Interviewer: The target is a RING-type E3 ubiquitin transferase from Oryza: MGVARLDADDAYRDGGFGAVPATSEAIAGLREARLDDEAMIREEECAVCMEDFEAGDKLRAMPCSHCFHERCIFDWLRVSGICPLCRHRLPTEQS

The starting antibody Fv, with heavy (HC) and light (LC) chains each numbered sequentially, is: VH: EVQLQQSGPELVKPGASVKISCKASGYTNLRKRINWMKQSPEKSLEWIGEINVPTFHITDNQKFKAKATLTVDKSSSTAYMQLKSLTSEDSAVYYCARRRMDYWGQGTSVTVSS VL: DIVLTQSPASLAVSLGQRATISCRASESNEGGGFSRVQWYQQKPGQPPKVLIYANIILASGVPARFSGSGSGTDFSLNIHPVEEDDIAMYFCQQNLSGITTFGGGTKLEIK

Here is the predicted structure of the unmutated complex.
């Protein structure tokens, strides 16, 4: 019934990254971005996977404007509803 | 689907040099960065450096700057690390890995014996 | 360079109990390095295997009994419940500003 992907609710696991996933709506609603269409993208690599951004990559921007590979930030937000870089919080499943 | 295949074990004398190879299968591995690590039997892992394959740019650990030289041959999809002026302290297993470090080579044992 | 200090160096835990491995960085991340903490398991004769990347994300195929946490300078790997297959060396790793450093390692044994 429940998915045992991560056991998120033990107190010893609350390590400051908001160990509550973002809502599916917040994740799906992240702004799409592309490297060659965005003058304001400052990162040269995705902080989640540490790989360089390349032309043609699918990127998503958090409301704080930090960008990541789409799959990378989706995987992160299903574990923790905050920006990996600045802790900006999205709506989470606890609300 | 990504594999990094390293050259075989080396048994060498002090003062010699060795060149370890790391050959990628899967095209995308050599479009990115390759890292090198040292692991001696009683010590933790140490990062030696990284080569950016498209640009040939090297970022290295200052500790290894005089010891290790990183190169790449794009045509053969092979990265190389040369270790020079070998001493017994260089005896270790050496690994290559891509920048994400989810794929590591199998390791190359280097033994320096007098 | 950021120094990672792992503790303990050696840990003996009963089957079914919790193991906690600590990794402390000499500097706090300055604008976004803490998400780059990774954890590795290494068994004899094998290269390290990534368990957790981006501090908290389980790598593919890694059991849910492994978890990562922490922020700032303090990070932890938890294993609960500990199983016999978990006997190994464990390392933390960070990459901030293109420089990679590793913790000294922790040996996990079953007592």
């Amino acid at each position: 019934m429940g998915v045992a992907r991560l056991d998120a609710d033990d107190a010893y696991r609350d390590g400051g990254f908001g160990a509550v996933p973002a809502t599916s709506e917040a994740i799906a609603g992240l702004r799409e971005a592309r490297l060659d269409d965005e003058a304001m993208i400052r990162e040269e690599e995705c902080a989640v996977c540490m790989e360089d951004f390349e032309a043609g990559d699918k990127l998503r921007a958090m409301p704080c404007s930090h960008c990541f590979h789409e799959r990378c930030i989706f995987d992160w937000l299903r574990v923790s509803g905050i920006c990996p870089l600045c802790r900006h919080r999205l709506p989470t499943e606890q609300s | 689907e990504v594999q990094l295949q390293q050259s075989g074990p080396e048994l060498v004398k002090p003062g010699a040099s060795v060149k370890i190879s790391c050959k990628a299968s899967g095209y995308t591995n050599l479009r990115k960065r390759i890292n090198w690590m040292k692991q001696s039997p009683e010590k933790s892992l140490e990062w030696i450096g990284e080569i950016n394959v498209p640009t040939f740019h090297i970022t290295d650990n200052q500790k290894f700057k005089a010891k290790a030289t990183l190169t790449v041959d794009k045509s053969s999809s092979t990265a190389y690390m040369q270790l020079k002026s070998l001493t017994s302290e260089d005896s270790a297993v050496y690994y290559c890995a891509r920048r994400r470090m989810d794929y590591w080579g199998q390791g190359t044992s280097v033994t320096v014996s007098s | 360079d950021i120094v990672l200090t792992q503790s303990p160096a050696s840990l003996a835990v009963s089957l079914g109990q919790r193991a906690t491995i600590s990794c402390r960085a000499s500097e706090s991340n300055e604008g976004g390095g803490f998400s780059r903490v990774q954890w590795y398991q290494q068994k004899p004769g094998q290269p390290p295997k990534v368990l957790i990347y981006a501090n908290i994300i389980l790598a593919s195929g890694v059991p849910a009994r492994f978890s990562g946490s922490g922020s700032g300078t303090d990070f932890s790997l938890n294993i609960h419940p500990v199983e016999e297959d978990d006997i190994a060396m464990y390392f933390c790793q960070q990459n901030l500003s293109g420089i990679t450093t590793f913790g000294g390692g922790t040996k996990l044994e079953i007592k």

Designer: Every structure and outcome here is a computed prediction, untested by experiment.

Interviewer: LC F34 rests against target F17 and P84. Does the LC F34I variant bind better or worse?

Designer: Better; predicted binding improves, making this the parent sequence. The binder repositions, LC I34 meets target V48, W76 and P84, and the backbones of LC G33 and I34 hydrogen-bond to target P84. The smaller, branched side chain probably fits this hydrophobic patch more closely.

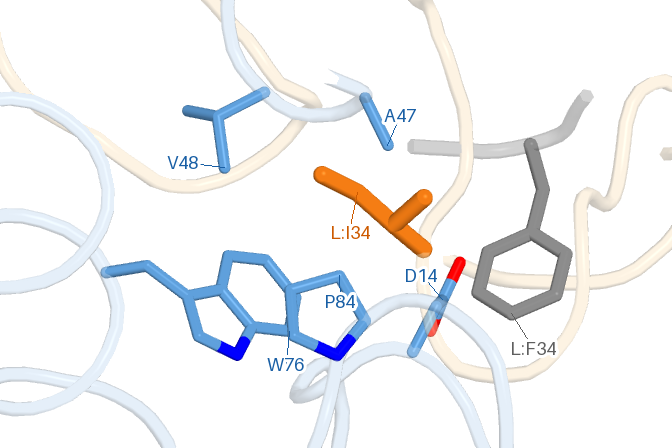
LC F34I near target V48, W76 and P84, with the old side chain gray, the new orange and the target blue. The close-ups each come from a single predicted structure, whose polar contacts are dashed; the description keeps to bonds found in a majority of the models.

Interviewer: LC A54 touches target W76. After LC A54Y, does the binder attach better?

Designer: No, it is predicted to attach far less well. No reliable placement emerges; tyrosine may be too bulky here.

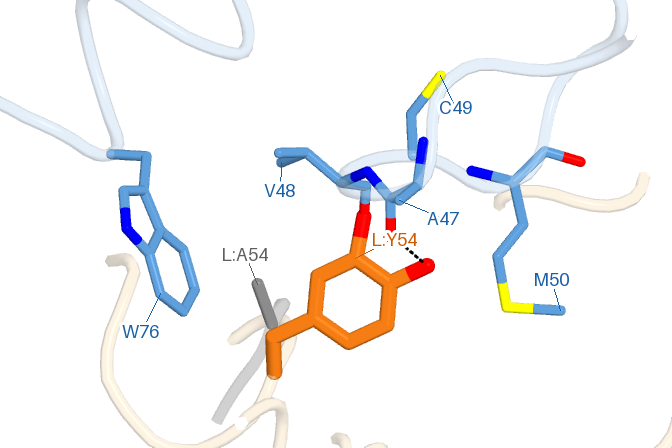
LC A54Y near target V48, M50 and W76.

Interviewer: HC R98 grazes target E51, LC G33 hydrogen-bonds to target P84, and LC S35 has no stable partner. Is HC R98F with LC G33F/S35D an improvement?

Designer: No, a large predicted step backward. The binder moves, LC F33 meets target L85 without the P84 bond, and LC I34 leaves target V48. Disturbing that loop may contribute.

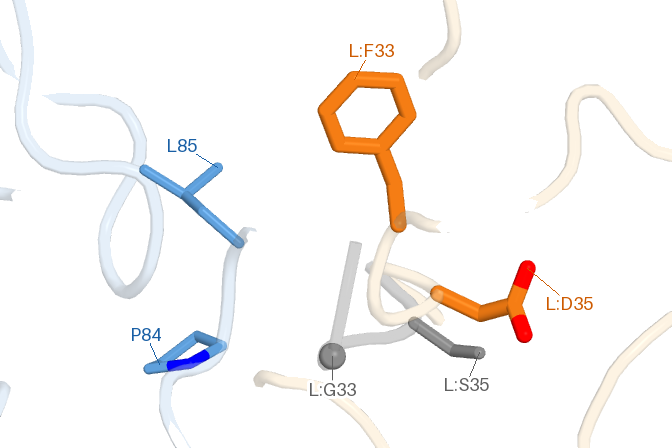
LC G33F/S35D with target P84 and L85.

Interviewer: HC N29 and K32 contact target E54, LC G33 bonds to target P84, and LC E30 lacks lasting contacts. Does HC N29F/K32L with LC E30K/G33E improve recognition?

Designer: No, modelled recognition worsens sharply. Both HC positions release target E54, and LC E33 trades target P84 for L85 as the binder shifts. Hydrophobic replacements probably suit the acidic E54 poorly, though no change is isolated.

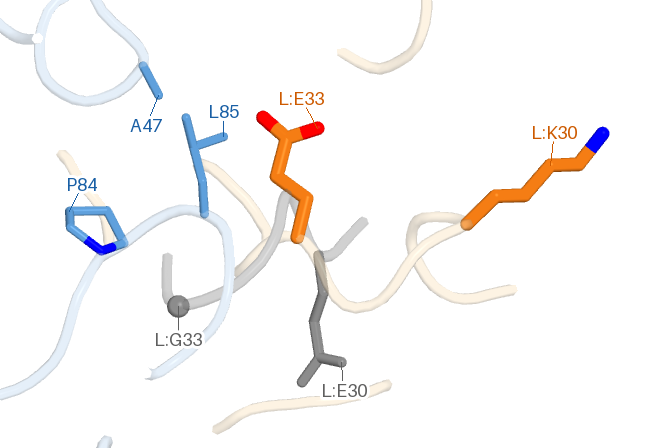
LC E30K/G33E with target A47, P84 and L85.

Interviewer: HC N52 brushes target D52, LC Y53 contacts target V48 and D75, LC N55 has no regular partner, and LC N95 touches target M50. How does HC N52D with LC Y53R/N55T/N95S look?

Designer: Very poor; computed binding deteriorates greatly. LC T55 reaches target F17, but the tyrosine's packing and hydrogen bond vanish, and HC D52 faces target D52. Lost packing and charge repulsion could both matter.

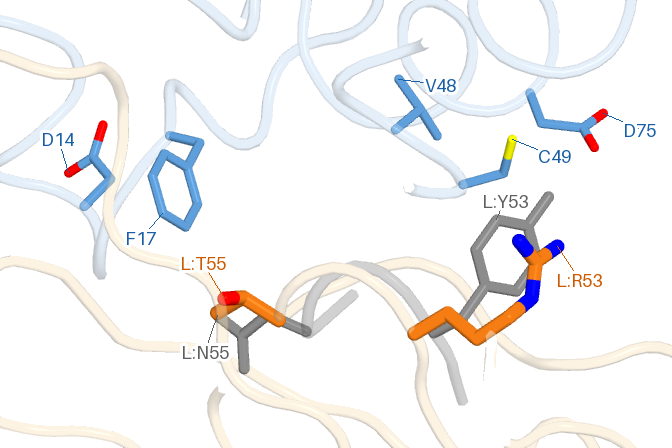
LC Y53R/N55T with target F17, V48, C49 and D75.

Interviewer: LC G31 skims target P84 and L85, LC S35 is unengaged, and LC I57 lies against target D75 and W76. Is LC G31A/S35T/I57G worth it?

Designer: Probably not; binding is predicted to fall steeply, with no dependable arrangement. Removing the side chain that covers the target helix is one possible cause.

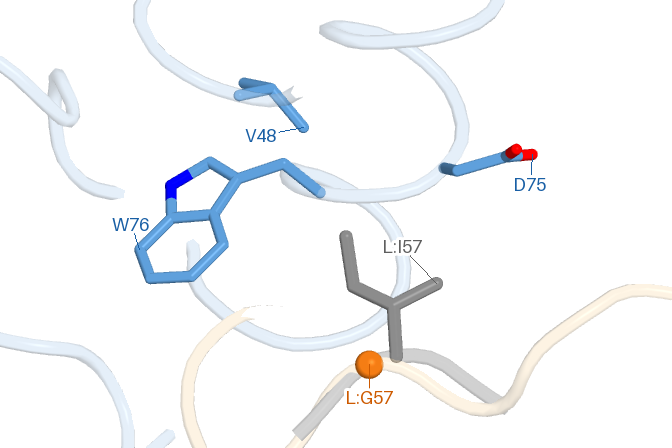
LC I57G, overlaid on the parent's pose, near target D75 and W76.

Interviewer: HC R31 grazes target E54, LC N29 lacks a partner, LC A54 touches target W76, and LC I57 covers target D75 and W76. Does HC R31N with LC N29V/A54V/I57L bind better or worse?

Designer: Better, by prediction, and all four changes enter the parent sequence. LC V54 keeps target W76 and LC L57 adds target V79, although LC Y53 loses its bond to target D75. Fuller hydrophobic coverage of the helix may help, but no single change can take credit.

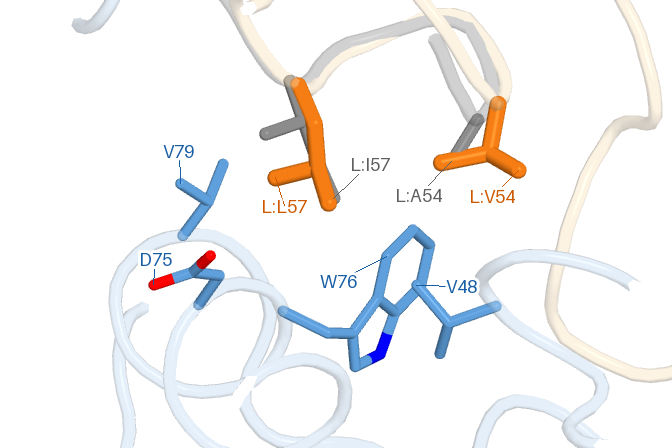
LC A54V/I57L near target D75, W76 and V79.

Interviewer: HC N52 and LC G31 brush target D52 and P84 respectively. LC R36 bonds to target A47's backbone and, like LC N95, touches target M50. Does HC N52D with LC G31Q/R36L/N95V attach better?

Designer: No, it is expected to attach less well. LC V95 retains target M50, but LC L36 disengages and HC D52 approaches target D52. Losing arginine's reach and pairing two acids are plausible costs.

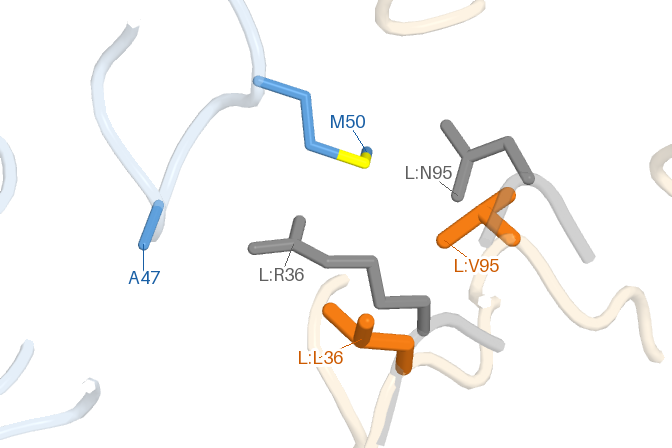
LC R36L/N95V with target A47 and M50.

Interviewer: HC N29 is now unengaged, LC G33 bonds to target P84, LC R36 contacts target A47 and M50, and LC I56 covers target W76 and V79. Is HC N29F with LC G33E/R36L/I56V an improvement?

Designer: No, a major predicted setback. LC E33 keeps the backbone bond and adds a salt bridge to target R87, yet LC L36, LC N95 and HC R99 no longer pack against target M50. Those losses may outweigh the new bridge.

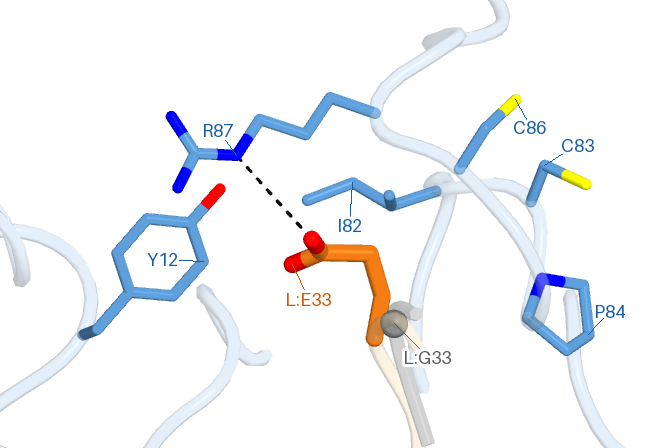
LC G33E near target I82, P84, C86 and R87.

Interviewer: HC T28 makes no lasting contact. Does HC T28S improve recognition?

Designer: No; computed recognition is essentially unaffected, so the parent sequence stays. Serine also misses the target, which probably explains it.

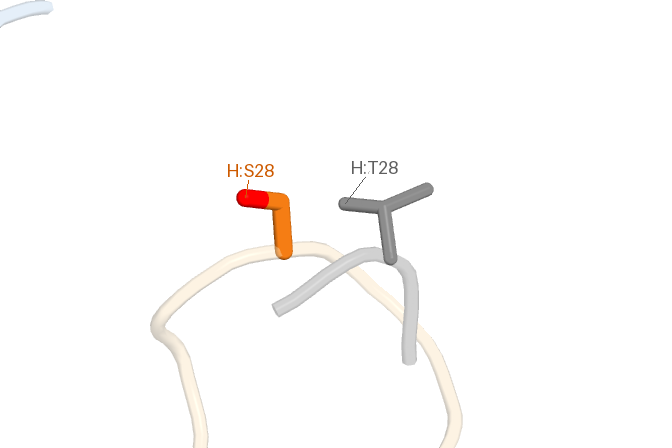
HC T28S, with no target residue close enough to draw.

Interviewer: HC N52 skims target D52. LC I34 touches target V48, W76 and P84, LC R36 target A47 and M50, and LC L57 the target helix. How does HC N52R with LC I34L/R36H/L57I look?

Designer: Poor; modelled binding deteriorates. In a shifted pose, HC R52 forms salt bridges with target E44 and D52, but LC H36 disengages and LC L34 exchanges target V48 for A47. The LC losses may dominate.

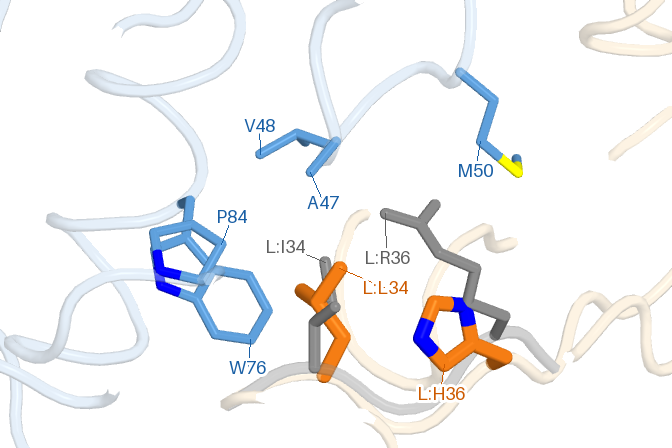
LC I34L/R36H with target A47, V48, M50 and W76.

Interviewer: HC R100 contacts target C49 and E51, while LC I34 and I56 share target W76. Is HC R100Y with LC I34W/I56Y worth it?

Designer: Probably not; a large drop is predicted, and no credible complex forms. Three big rings may overcrowd the interface.

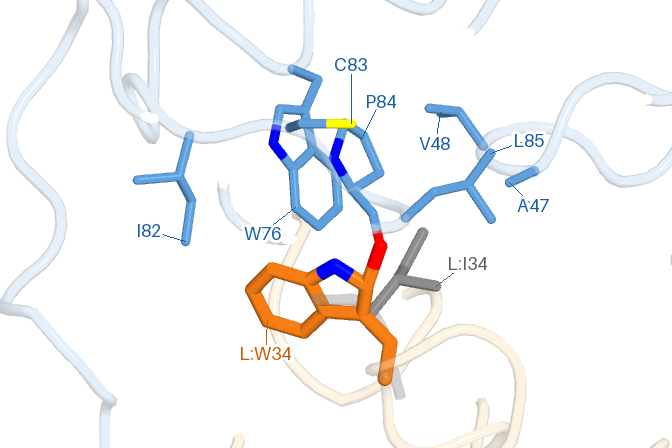
LC I34W near target V48, W76 and P84.

Interviewer: HC M101 has no consistent target partner. Does HC M101R bind better or worse?

Designer: Neither; predicted binding is about the same, presumably because arginine finds no partner either. The parent sequence is unchanged.

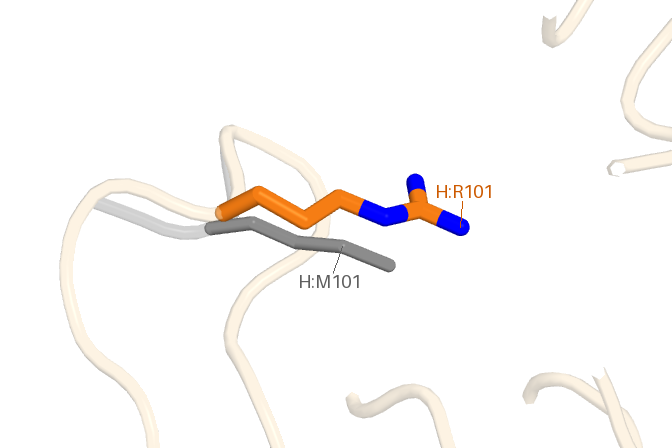
HC M101R, with no target residue near enough to show.

Interviewer: HC N52 grazes target D52, HC R100 contacts target C49 and E51, and HC M101 is unengaged. After HC N52R/R100G/M101R, does the binder attach better?

Designer: Yes, it is predicted to attach better, and this becomes the parent sequence. The binder resettles, with HC G100 and R101 only skimming the target. HC R52 bridges to target E44 and D52, and LC R36 to target E45. Charge pairing probably helps, perhaps with glycine making room, but the contributions aren't separated.

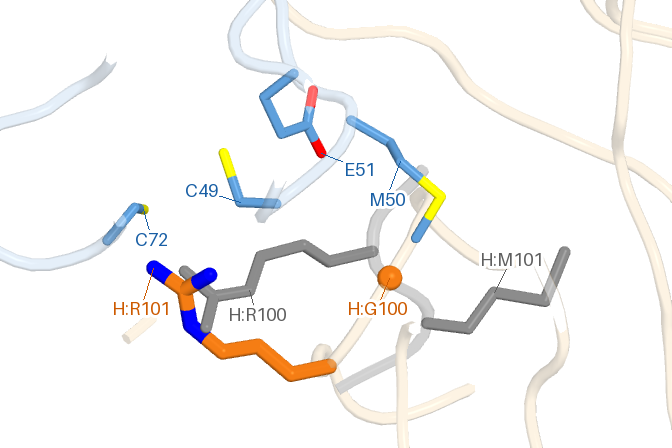
HC R100G/M101R near target C49, M50, E51 and C72.

Interviewer: LC I34 nestles against target V48, W76 and P84. Does the reversal, LC I34F, improve recognition?

Designer: No, computed recognition worsens greatly. LC F34 swaps target V48 for A47 and loses its backbone bond to target P84, while HC R99 loses its bond to target M50. This lone change suggests that shape matters here beyond hydrophobicity.

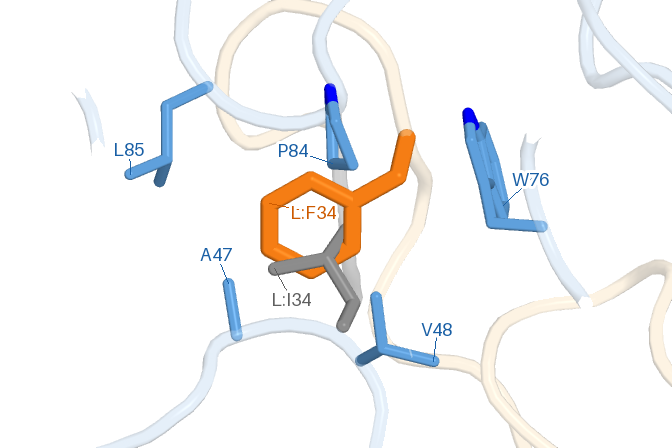
LC I34F near target A47, V48, W76 and P84.

Interviewer: HC R33 pairs with target E45 and D52, HC G100 brushes target C49 and M50, LC R36 contacts target E45 and M50, and LC L57 covers the target helix. How does HC R33N/G100Y with LC R36K/L57S look?

Designer: Very poor; predicted binding deteriorates severely. Without a trustworthy structure, lost charge pairing, crowding and reduced packing are only guesses.

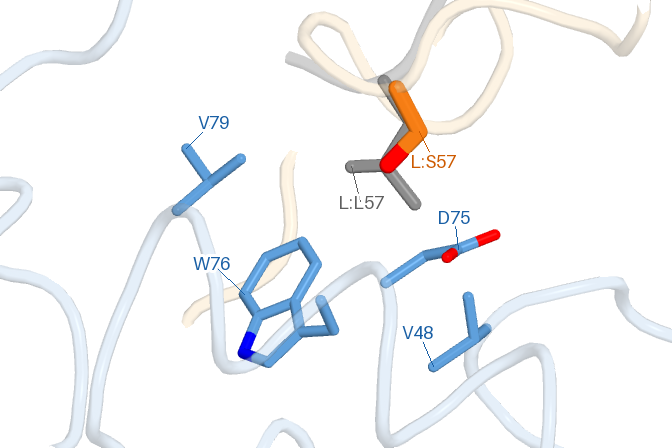
LC L57S with target D75, W76 and V79.

Interviewer: LC G32's backbone bonds to target R87, LC V54 touches target M50 and W76, and LC N95 grazes target M50. Is LC G32K/V54A/N95F worth it?

Designer: Probably not; binding is expected to fall. The binder shifts, LC K32 bridges to target E45 and LC F95 meets target M50. However, LC A54 makes only glancing contact and LC E30 loses its bridge to target R87, possibly costing more than is gained.

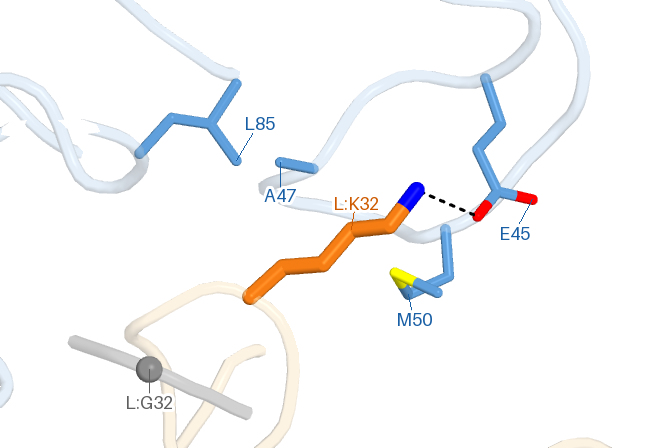
LC G32K near target E45, A47, M50 and L85.

Interviewer: Which design is best overall?

Designer: The one carrying HC R31N/N52R/R100G/M101R and LC N29V/F34I/A54V/I57L, predicted to bind far better than the start: VH: EVQLQQSGPELVKPGASVKISCKASGYTNLNKRINWMKQSPEKSLEWIGEIRVPTFHITDNQKFKAKATLTVDKSSSTAYMQLKSLTSEDSAVYYCARRGRDYWGQGTSVTVSS VL: DIVLTQSPASLAVSLGQRATISCRASESVEGGGISRVQWYQQKPGQPPKVLIYVNILLASGVPARFSGSGSGTDFSLNIHPVEEDDIAMYFCQQNLSGITTFGGGTKLEIK

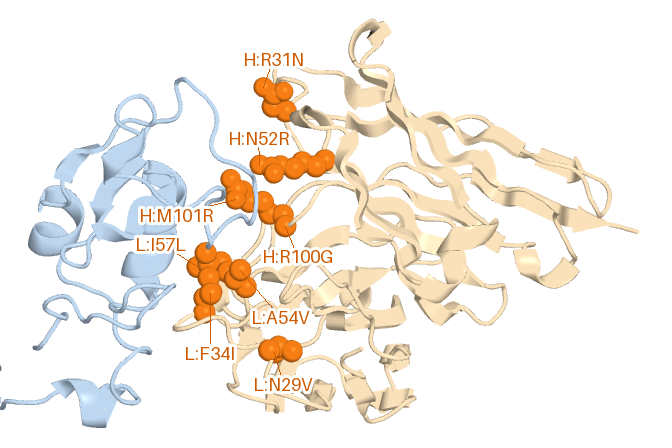
The final complex, with the target pale blue, the binder pale orange and changed side chains as orange spheres.

Interviewer: What does this target want from a binder?

Designer: The predictions favor medium-sized aliphatic side chains around target V48, M50, W76, V79 and P84. Isoleucine at LC 34 has the clearest support, accompanied by LC V54, I56 and L57, with LC Y53 against target V48. The backbones of LC G33 and I34 bond to target P84, and LC E30 pairs with target R87.

They also favor positive side chains facing target E44, E45, D52 and E54, supplied by HC K32, R33, R52 and R99 and LC R36.

They disfavor aromatic bulk at LC 34 and 54. On evidence from combined changes only, they also argue against an acid at HC 52, replacing LC G33 or R36, and shrinking LC 57 to glycine or serine.